# Designing a nanobody against an AcrR family regulator

Our target was an AcrR family transcriptional regulator from Actinomycetes.

Target sequence: MAPRKQQEIFDATLALLARRGYESLTIEGVAELSGVNKTTIYRWWPSKPALLAAALMEADALAFDPPDTGTLRGDLEALVEGVIALLTSPPSSDIAVAALGAAVHHPELNIGAFFADRFAREQEIFERARSRGEPAATADPLMVLDLLAGAVWVRAIFRGLPVEAGFARRAVSAVLDGVAGEEGADSEEGAGEEGAGGGEGAGGEARMGSEEGVGSGGEG

Starting nanobody, numbered sequentially along the chain: QVQLQESGGGLVQPGGSLRLSCAASGSIYRIISMGWYRQTPGNQRELVATIDLHGVKTYADSLKGRFTISRENAENTVYLQMNSLKPEDTAIYYCKYRARLLSGEVYDYWGQGTQVTVSS

Co-folded model of the target and the binder:
């Protein structure tokens, strides 16, 4: 059973992780910030990695409920908006970056368990879409979710660019239209008369009237 | 124990607006999410909108653009601004909180419901 002050301990742990990084995080510091005796903390989590792993998994600040908007597309858009919020809004953005950095050097943190738990709960979205008979619901959930979350991580964290309004919709459309095309067949490219009618010929070059956006960070 | 107090329902003409509010009181450590659901006779409750502790808003896909959820953190209050109301929006609207109590447990709490009637 969790200690009565569990969330205070987790909040302090994540705050110190964000402010000081993993190497400077100590159970003594957590005790001081949370106001909980360090002996009590050690009794429940006997090491820094155990405490941080528990905080990442069970902190309310990182809680997740899968969206239920009535459509797969709406649910995935809401998921992407959640990733964007996580990666662009302090304090969660500082926590996410610090946790990733710690996980690279400390496999004992088992950050994979956190993502496996989220993925298990995200399955509900695809199950509901299948029950509704949506065509895109046959897509590989892990591939879809990886592409969507990855796009936000690359834009917001690695490139350090703003995540623009409409990013979630565009990302979901790109992924769902892509998997729908793949399931459509190994088409006989070349628009042969035997296998397919001629499509409208793409004319010459595309006009490049591209517009630059400003974006903001996000996560998924 | 947590208690929810809903208000703001009533009768409105088509195209009109209403603002629902729901305040939570009790031994709350943290509110994890807040939301609004609605129910018409003979049907299941359906999502209208939620807002989580990070401020991320989620709406039923069919309602986008007409309804806005917001929260007042200092008073543990969630609002639903309903614009361009249609007769189809006639329902009992329920607020829902997911909250961690001071005892450490997490529960879902439902309001008693407030009637919204859009005259035809």
């Amino acid at each position: 059973m969790a200690p009565r002050k569990q969330q205070e301990i987790f909040d302090a742990t994540l705050a110190l992780l964000a402010r000081r990084g993993y190497e400077s995080l100590t159970i003594e510091g957590v005790a001081e910030l949370s106001g909980v005796n360090k002996t009590t903390i050690y009794r429940w989590w006997p090491s820094k990695p155990a405490l941080l792993a528990a905080a990442l998994m069970e902190a309310d600040a990182l809680a997740f409920d899968p969206p239920d908007t009535g459509t797969l597309r709406g649910d995935l858009e809401a998921l992407v908006e959640g990733v964007i919020a996580l990666l662009t809004s302090p304090p969660s953005s500082d926590i996410a970056v610090a946790a990733l950095g710690a996980a690279v050097h400390h496999p004992e943190l088992n950050i994979g368990a956190f993502f496996a738990d989220r993925f298990a709960r995200e399955q509900e979205i695809f199950e509901r879409a299948r029950s509704r008979g949506e065509p895109a619901a046959t897509a590989d959930p892990l591939m879809v979710l990886d592409l969507l979350a990855g796009a936000v991580w690359v834009r917001a964290i690695f490139r350090g660019l703003p995540v623009e309004a409409g990013f979630a919709r565009r990302a979901v459309s790109a992924v769902l239209d892509g998997v729908a095309g793949e399931e459509g067949a190994d088409s006989e490219e070349g628009a042969g008369e035997e296998g397919a009618g001629g499509g409208e010929g793409a004319g010459g070059e595309a006009r490049m009237g591209s517009e630059e956006g400003v974006g903001s960070g996000g996560e998924g | 124990q947590v208690q929810l107090q809903e208000s703001g329902g009533g009768l409105v003409q088509p195209g009109g607006s209403l603002r629902l509010s729901c305040a939570a009181s009790g031994s709350i450590y943290r509110i994890i999410s807040m939301g609004w659901y609605r129910q018409t006779p003979g049907n299941q409750r359906e999502l209208v909108a939620t807002i989580d502790l990070h401020g991320v808003k989620t709406y039923a896909d069919s309602l986008k653009g007409r309804f806005t959820i917001s929260r007042e953190n200092a008073e543990n209050t969630v609002y639903l601004q309903m614009n361009s109301l249609k007769p189809e929006d006639t329902a009992i609207y329920y607020c829902k909180y997911r909250a961690r109590l001071l005892s450490g447990e997490v529960y879902d709490y439902w309001g008693q419901g407030t009637q919204v009637t859009v005259s035809s």

Every structure and binding outcome here came from computer prediction, not from measurement.

## Round 1

Swapping in p.Ile32Arg/p.Met34Ser gave a stronger predicted binder. In CDR1, Ile32 had rested against the target's Asp60, a hydrocarbon beside an acid. Arginine kept that contact, reached target Ala63 and formed salt bridges with Asp60 and Asp65. Charge pairing is the likely explanation, although the pose shifted and Ser34, with no lasting contact, may have contributed indirectly. This became the working design.

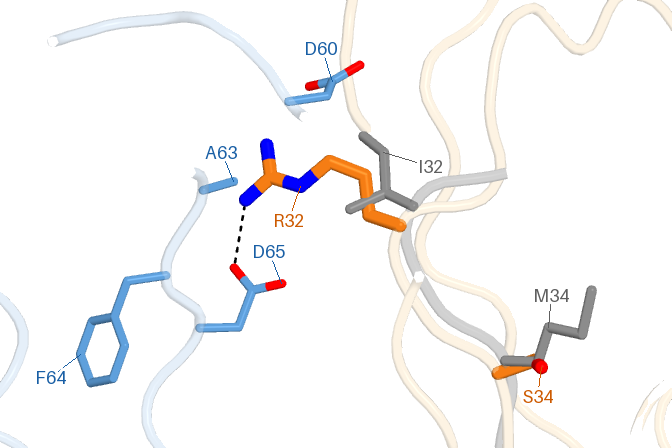
Here is p.Ile32Arg/p.Met34Ser, with old side chains in gray, new ones in orange, and target Asp60, Ala63, Phe64 and Asp65 in blue. In every panel, a dashed line is a polar contact in that particular model; the text goes by what most predictions agree on, which may be fewer bonds.

## Round 2

A quick look at p.Tyr59Phe/p.Arg98Lys/p.Leu102Lys/p.Asp108Asn suggested that it helped predicted binding. In CDR3, Lys98 preserved arginine's salt bridge to target Asp65 and also settled against that residue as the pose moved. Binder position 59 still grazed target Thr69, while Lys102 and Asn108 made no stable contact. No single mutation could take the credit, and all four were carried forward.

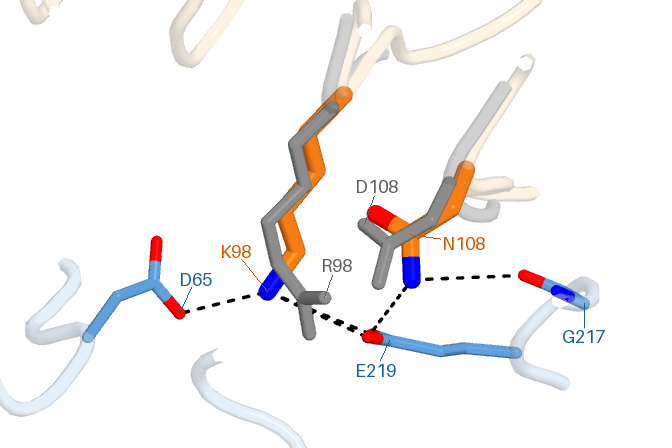
The mutations p.Arg98Lys/p.Asp108Asn appear with target Asp65, Gly217 and Glu219.

## Round 3

Once p.Leu53Ile/p.Ala99Ile was engineered in, the target was predicted to find the nanobody an essentially unchanged partner. Despite a shift in pose, Ile53 in CDR2 lay against target Asp60 as leucine had, and binder position 99 stayed out of steady contact. The working design was kept.

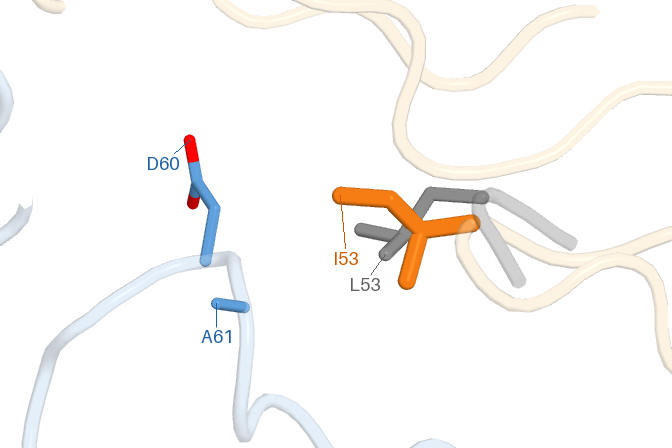
This view shows p.Leu53Ile beside target Asp60 and Ala61.

## Round 4

With p.Val56Lys/p.Phe59Ser in place, predicted binding was far weaker than for the working design. Lys56 touched target Glu81, as valine had, and also Gly82, but formed no salt bridge. Ser59 still brushed target Thr69. Elsewhere, binder His54 gained packing against target Ala61, while binder Lys64 lost its salt bridge to target Glu77. That loss may have mattered, but the contacts hardly explain so large a drop. The pair was discarded.

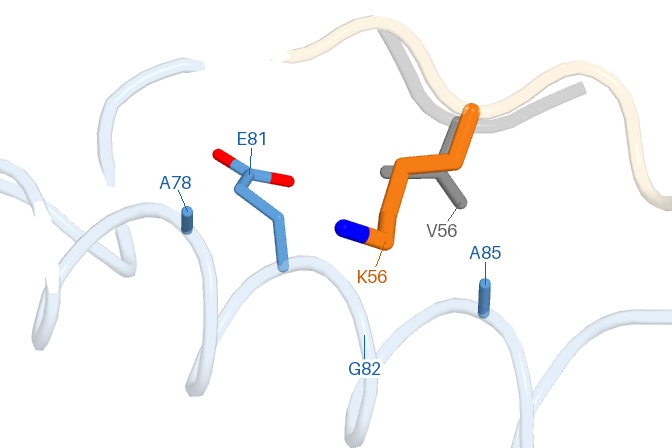
Target Ala78, Glu81, Gly82 and Ala85 are drawn around p.Val56Lys.

## Round 5

Swapping in p.His54Asn/p.Arg100Asn/p.Lys98Asn/p.Tyr107Arg left a much weaker predicted binder, which was set aside. Previously, His54 had hydrogen-bonded to the backbone of target Ala61, and Lys98 and Arg100 had paired with target Asp65 and Asp60, respectively. Neutral asparagine cannot form salt bridges, a plausible cost, but the variant had no reliable pose to inspect.

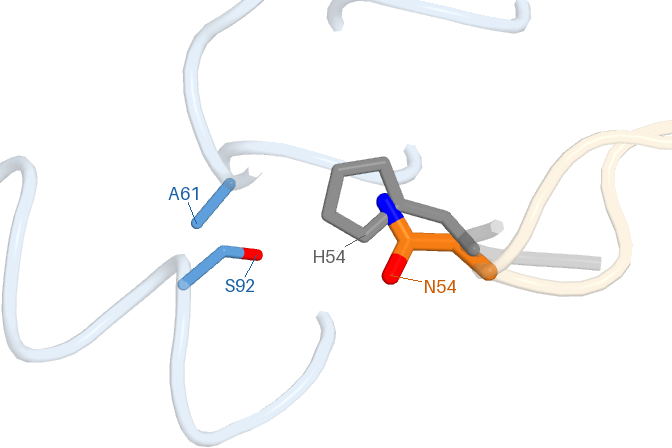
Laid onto the earlier pose, p.His54Asn is shown with target Ala61 and Ser92.

## Round 6

On a quick pass, p.Leu53Ile/p.Lys57Pro seemed to help modelled binding. The pose adjusted, and Ile53 now met target Ala61 as well as Asp60. Binder His54 gained packing against target Ala61 and Ala85, and binder Arg100 added a hydrogen bond to the backbone of target Glu58.

Remember that Ile53 had brought no gain alongside Ile99. Pro57 made no steady contact, but proline restricts the backbone, so it may have shaped CDR2 favorably, perhaps together with Ile53. Both mutations entered the working design.

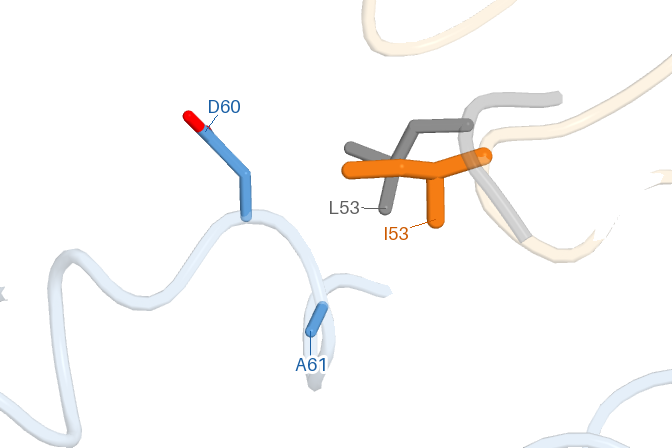
Target Asp60 and Ala61 are shown next to p.Leu53Ile.

## Round 7

Engineering in p.His54Tyr/p.Ser103Trp gave the target a far looser predicted partner. Tyr54 kept its hydrogen bond and packing with target Ala61 but lost Ala85 and Leu86. Trp103 reached target Arg4 and Lys5. In the altered pose, binder Ile53 left target Asp60 and Ala61, and the binder's Asp61 approached the target's like-charged Glu77. Either larger ring may have displaced the nanobody, and neither was kept.

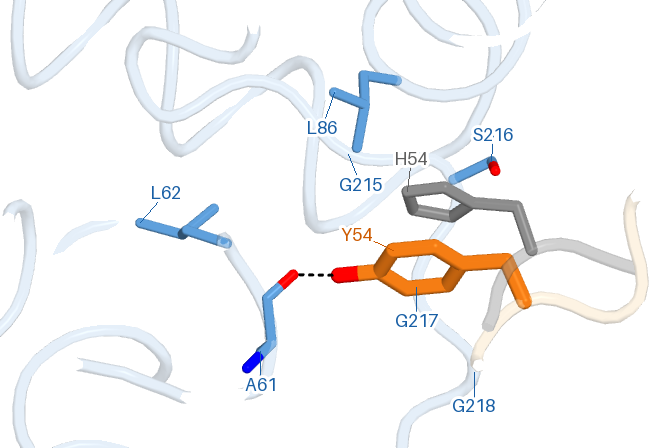
Here p.His54Tyr appears with target residues including Ala61, Leu62 and Leu86.

## Round 8

With p.Tyr29Asn/p.Arg32Lys/p.His54Phe/p.Phe59Val in place, computed binding fell far below that of the working design, which stood. No trustworthy pose emerged. Tyr29 had lain across target Gln7, Glu8 and Asp11, a surface asparagine is probably too small to cover. Phe54 lacked histidine's ring nitrogens, and Lys32 kept the charge but not the shape of arginine. Any of these could have contributed.

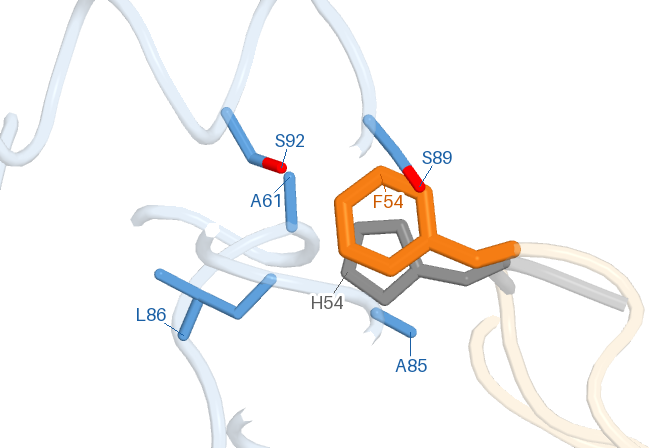
Overlaid on the earlier pose, p.His54Phe sits among target Ala61, Ala85, Leu86, Ser89 and Ser92.

## Round 9

After p.Val56Ile/p.Phe59His/p.Arg100Gly/p.Ser103Pro was swapped in, the nanobody ended up a far weaker predicted binder and could not be placed with confidence. Binder positions 56, 59 and 103 had only skimmed the target, whereas Arg100 had formed salt bridges with target Glu58 and Asp60. Losing that side chain was the obvious suspect, though glycine and proline could also have reshaped CDR3. The variant was dropped.

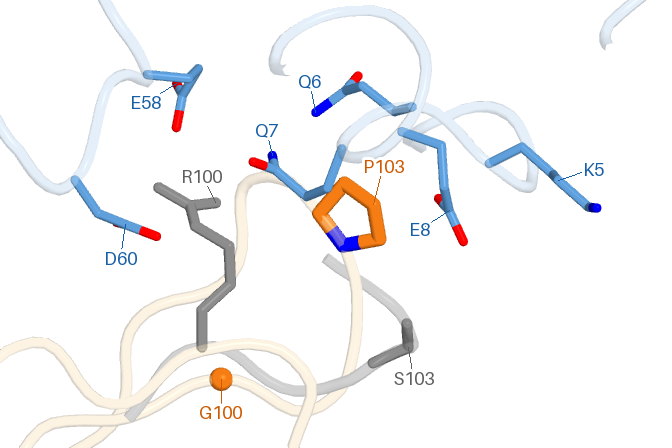
The earlier pose frames p.Arg100Gly/p.Ser103Pro with target residues including Gln7, Glu58 and Asp60.

## Round 10

A quick check of p.Phe59Ile/p.Val106Ile suggested that it hurt predicted binding. These positions kept their glancing contacts with target Thr69 and Asp60, respectively. However, the pose moved: binder Ile53 and His54 lost packing against target Ala61, and His54 also left Ala85. Binder Arg32 and Val56 picked up target Ala63 and Glu81, apparently without compensating. The effect looked indirect, and the working design stayed.

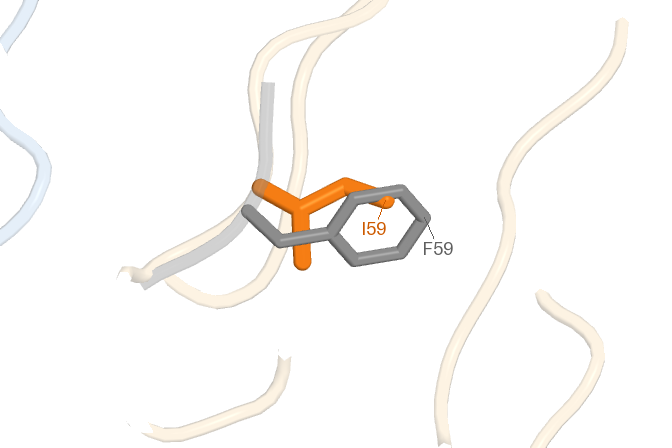
This close-up shows p.Phe59Ile, with no target residue near enough to draw.

## Round 11

Once p.Arg32His/p.Arg100Tyr was built in, the target was expected to find the nanobody a much looser partner. The arginines had converged on target Asp60, with Arg32 also reaching target Asp65 and Arg100 reaching target Glu58. Tyrosine and a mostly neutral histidine would presumably leave those acids poorly matched, though the pose was too uncertain to tell. Neither mutation went forward.

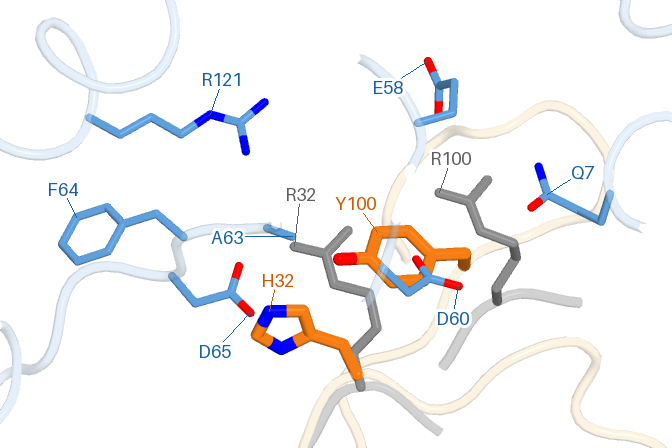
Superimposed on the earlier pose, p.Arg32His/p.Arg100Tyr is drawn with target residues including Glu58, Asp60 and Asp65.

## Round 12

With p.Arg100Ser/p.Ser103Gln in place, modelled binding was much weaker than for the working design, and no dependable pose was found. Ser103 had merely brushed target Ala2, so suspicion again fell on binder position 100. Serine has neither the length nor the charge to span target Glu58 and Asp60. This pair was left behind.

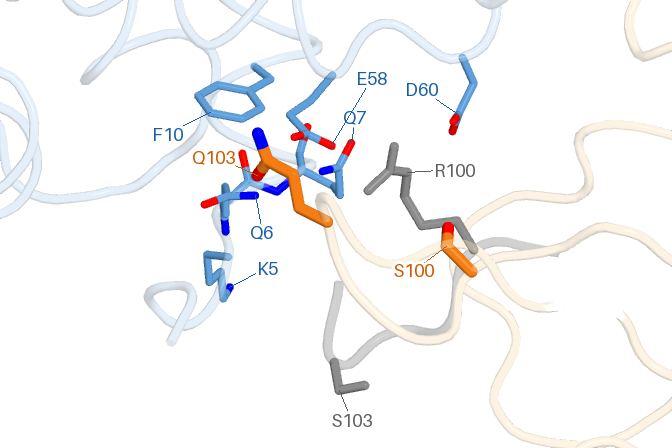
Placed on the earlier pose, p.Arg100Ser/p.Ser103Gln appears with target residues including Gln7, Glu58 and Asp60.

## Round 13

Swapping in p.Arg30Asp/p.Arg100Lys produced a far weaker predicted binder, with no convincing pose. Arg30 had formed salt bridges to target Asp11 and Asp60, so aspartate there would probably be repelled. Lys100 retained a positive charge, but beside that charge reversal we could not tell whether lysine alone would serve. The working design was retained.

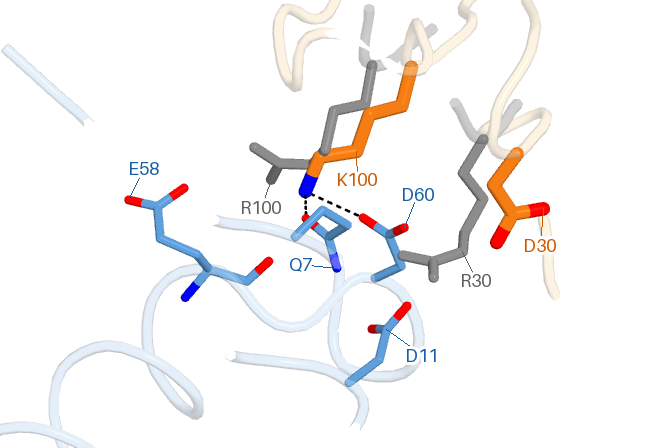
Target Gln7, Asp11, Glu58 and Asp60 accompany p.Arg30Asp/p.Arg100Lys.

## Round 14

On a quick pass, p.Tyr29Arg/p.Arg30Lys/p.Arg32Gln/p.Ile53Phe seemed to hurt computed binding. Arg29 gained a salt bridge to target Asp11 but gave up tyrosine's packing against Glu8 and Asp11. Lys30 and Gln32 lost the arginines' salt bridges, although Gln32 hydrogen-bonded to target Asp60. Phe53 kept isoleucine's contacts, and the shifted pose put binder Lys64 near the target's like-charged Arg169. Notice that lysine at position 30 did not reproduce arginine's pairing, which suggests that geometry mattered alongside charge. Nothing was adopted.

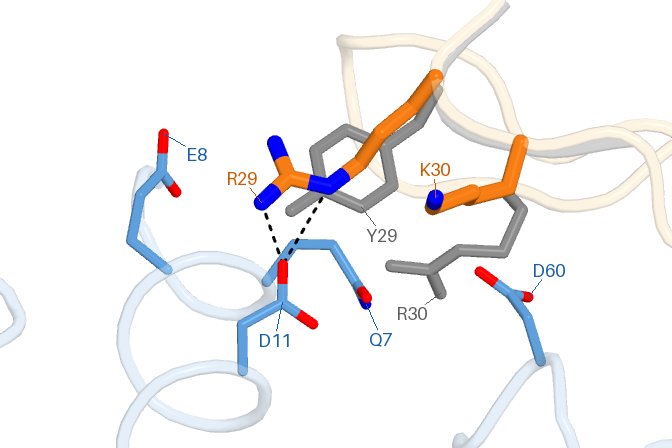
Here p.Tyr29Arg/p.Arg30Lys is shown with target Gln7, Glu8, Asp11 and Asp60.

## Round 15

Engineering in p.Tyr29Ser/p.Arg32Ala/p.Ile53Phe/p.Val106Gln offered the target a far looser predicted partner, which was not kept. Its placement was unresolved, but serine could hardly replace a ring lying across target Gln7, Glu8 and Asp11, and alanine could not pair with target Asp60 or Asp65. Trimming CDR1 was a likely cause, though the other mutations could not be excused.

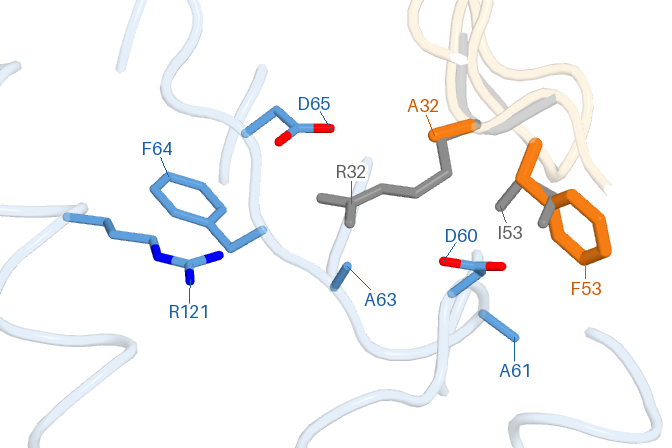
Mapped onto the earlier pose, p.Arg32Ala/p.Ile53Phe appears with target residues including Asp60, Ala61 and Asp65.

## Round 16

With p.Tyr29Gly/p.Arg32His in place, predicted binding was far weaker than for the working design. Gly29 held none of tyrosine's contacts, including the hydrogen bond to target Asp11. His32 hydrogen-bonded to target Asp60 and touched Ala63, but the salt bridges were gone. As the pose changed, binder Arg100 also lost its hold on target Glu58, suggesting that CDR1 had helped position CDR3. The pair was rejected.

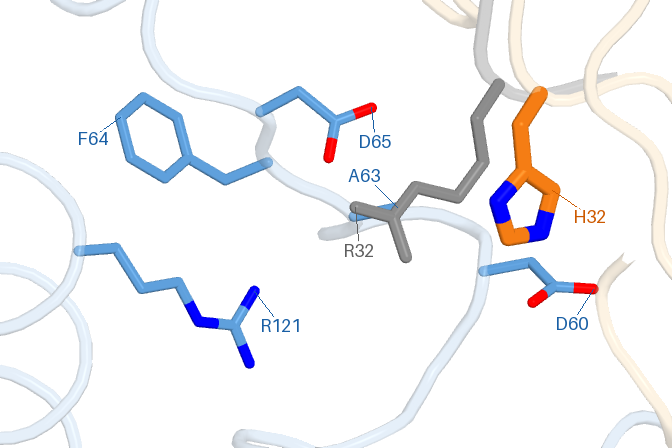
Target Asp60, Ala63, Phe64, Asp65 and Arg121 are drawn with p.Arg32His.

## What the predictions favored

The best design overall was the one from round 6, predicted to bind far better than the start. It carried p.Ile32Arg/p.Met34Ser/p.Leu53Ile/p.Lys57Pro/p.Tyr59Phe/p.Arg98Lys/p.Leu102Lys/p.Asp108Asn.

Final sequence: QVQLQESGGGLVQPGGSLRLSCAASGSIYRIRSSGWYRQTPGNQRELVATIDIHGVPTFADSLKGRFTISRENAENTVYLQMNSLKPEDTAIYYCKYKARLKSGEVYNYWGQGTQVTVSS

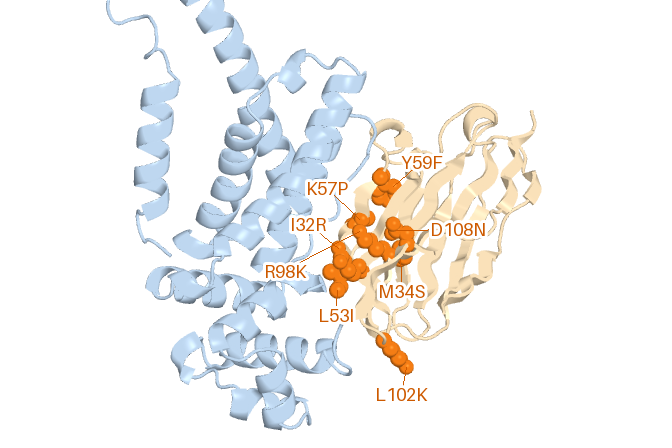
The whole final complex shows the target in pale blue, the binder in pale orange and side chains that differ from the start as orange spheres.

So what did this target want? The predictions favored long, positive side chains facing its Asp11, Glu58, Asp60 and Asp65: arginines at binder positions 30, 32 and 100, all sharing target Asp60, and lysine at 98. Beside them, binder Tyr29 supplied a broad ring and a hydrogen bond, while Ile53 and the compact, polar His54 fitted around target Ala61, possibly supported by binder Pro57. Framework Leu47 and Asp61 held target Thr69, and framework Lys64 paired with target Glu77.

Because mutations always came in groups, each individual preference remains an inference. With that caution, the predictions argued against replacing those arginines, putting an acid at binder position 30, shrinking Tyr29 or enlarging His54. They also disfavored the variant with lysine at 56, so positive charge seemed most useful where it could actually pair with one of the target's acids.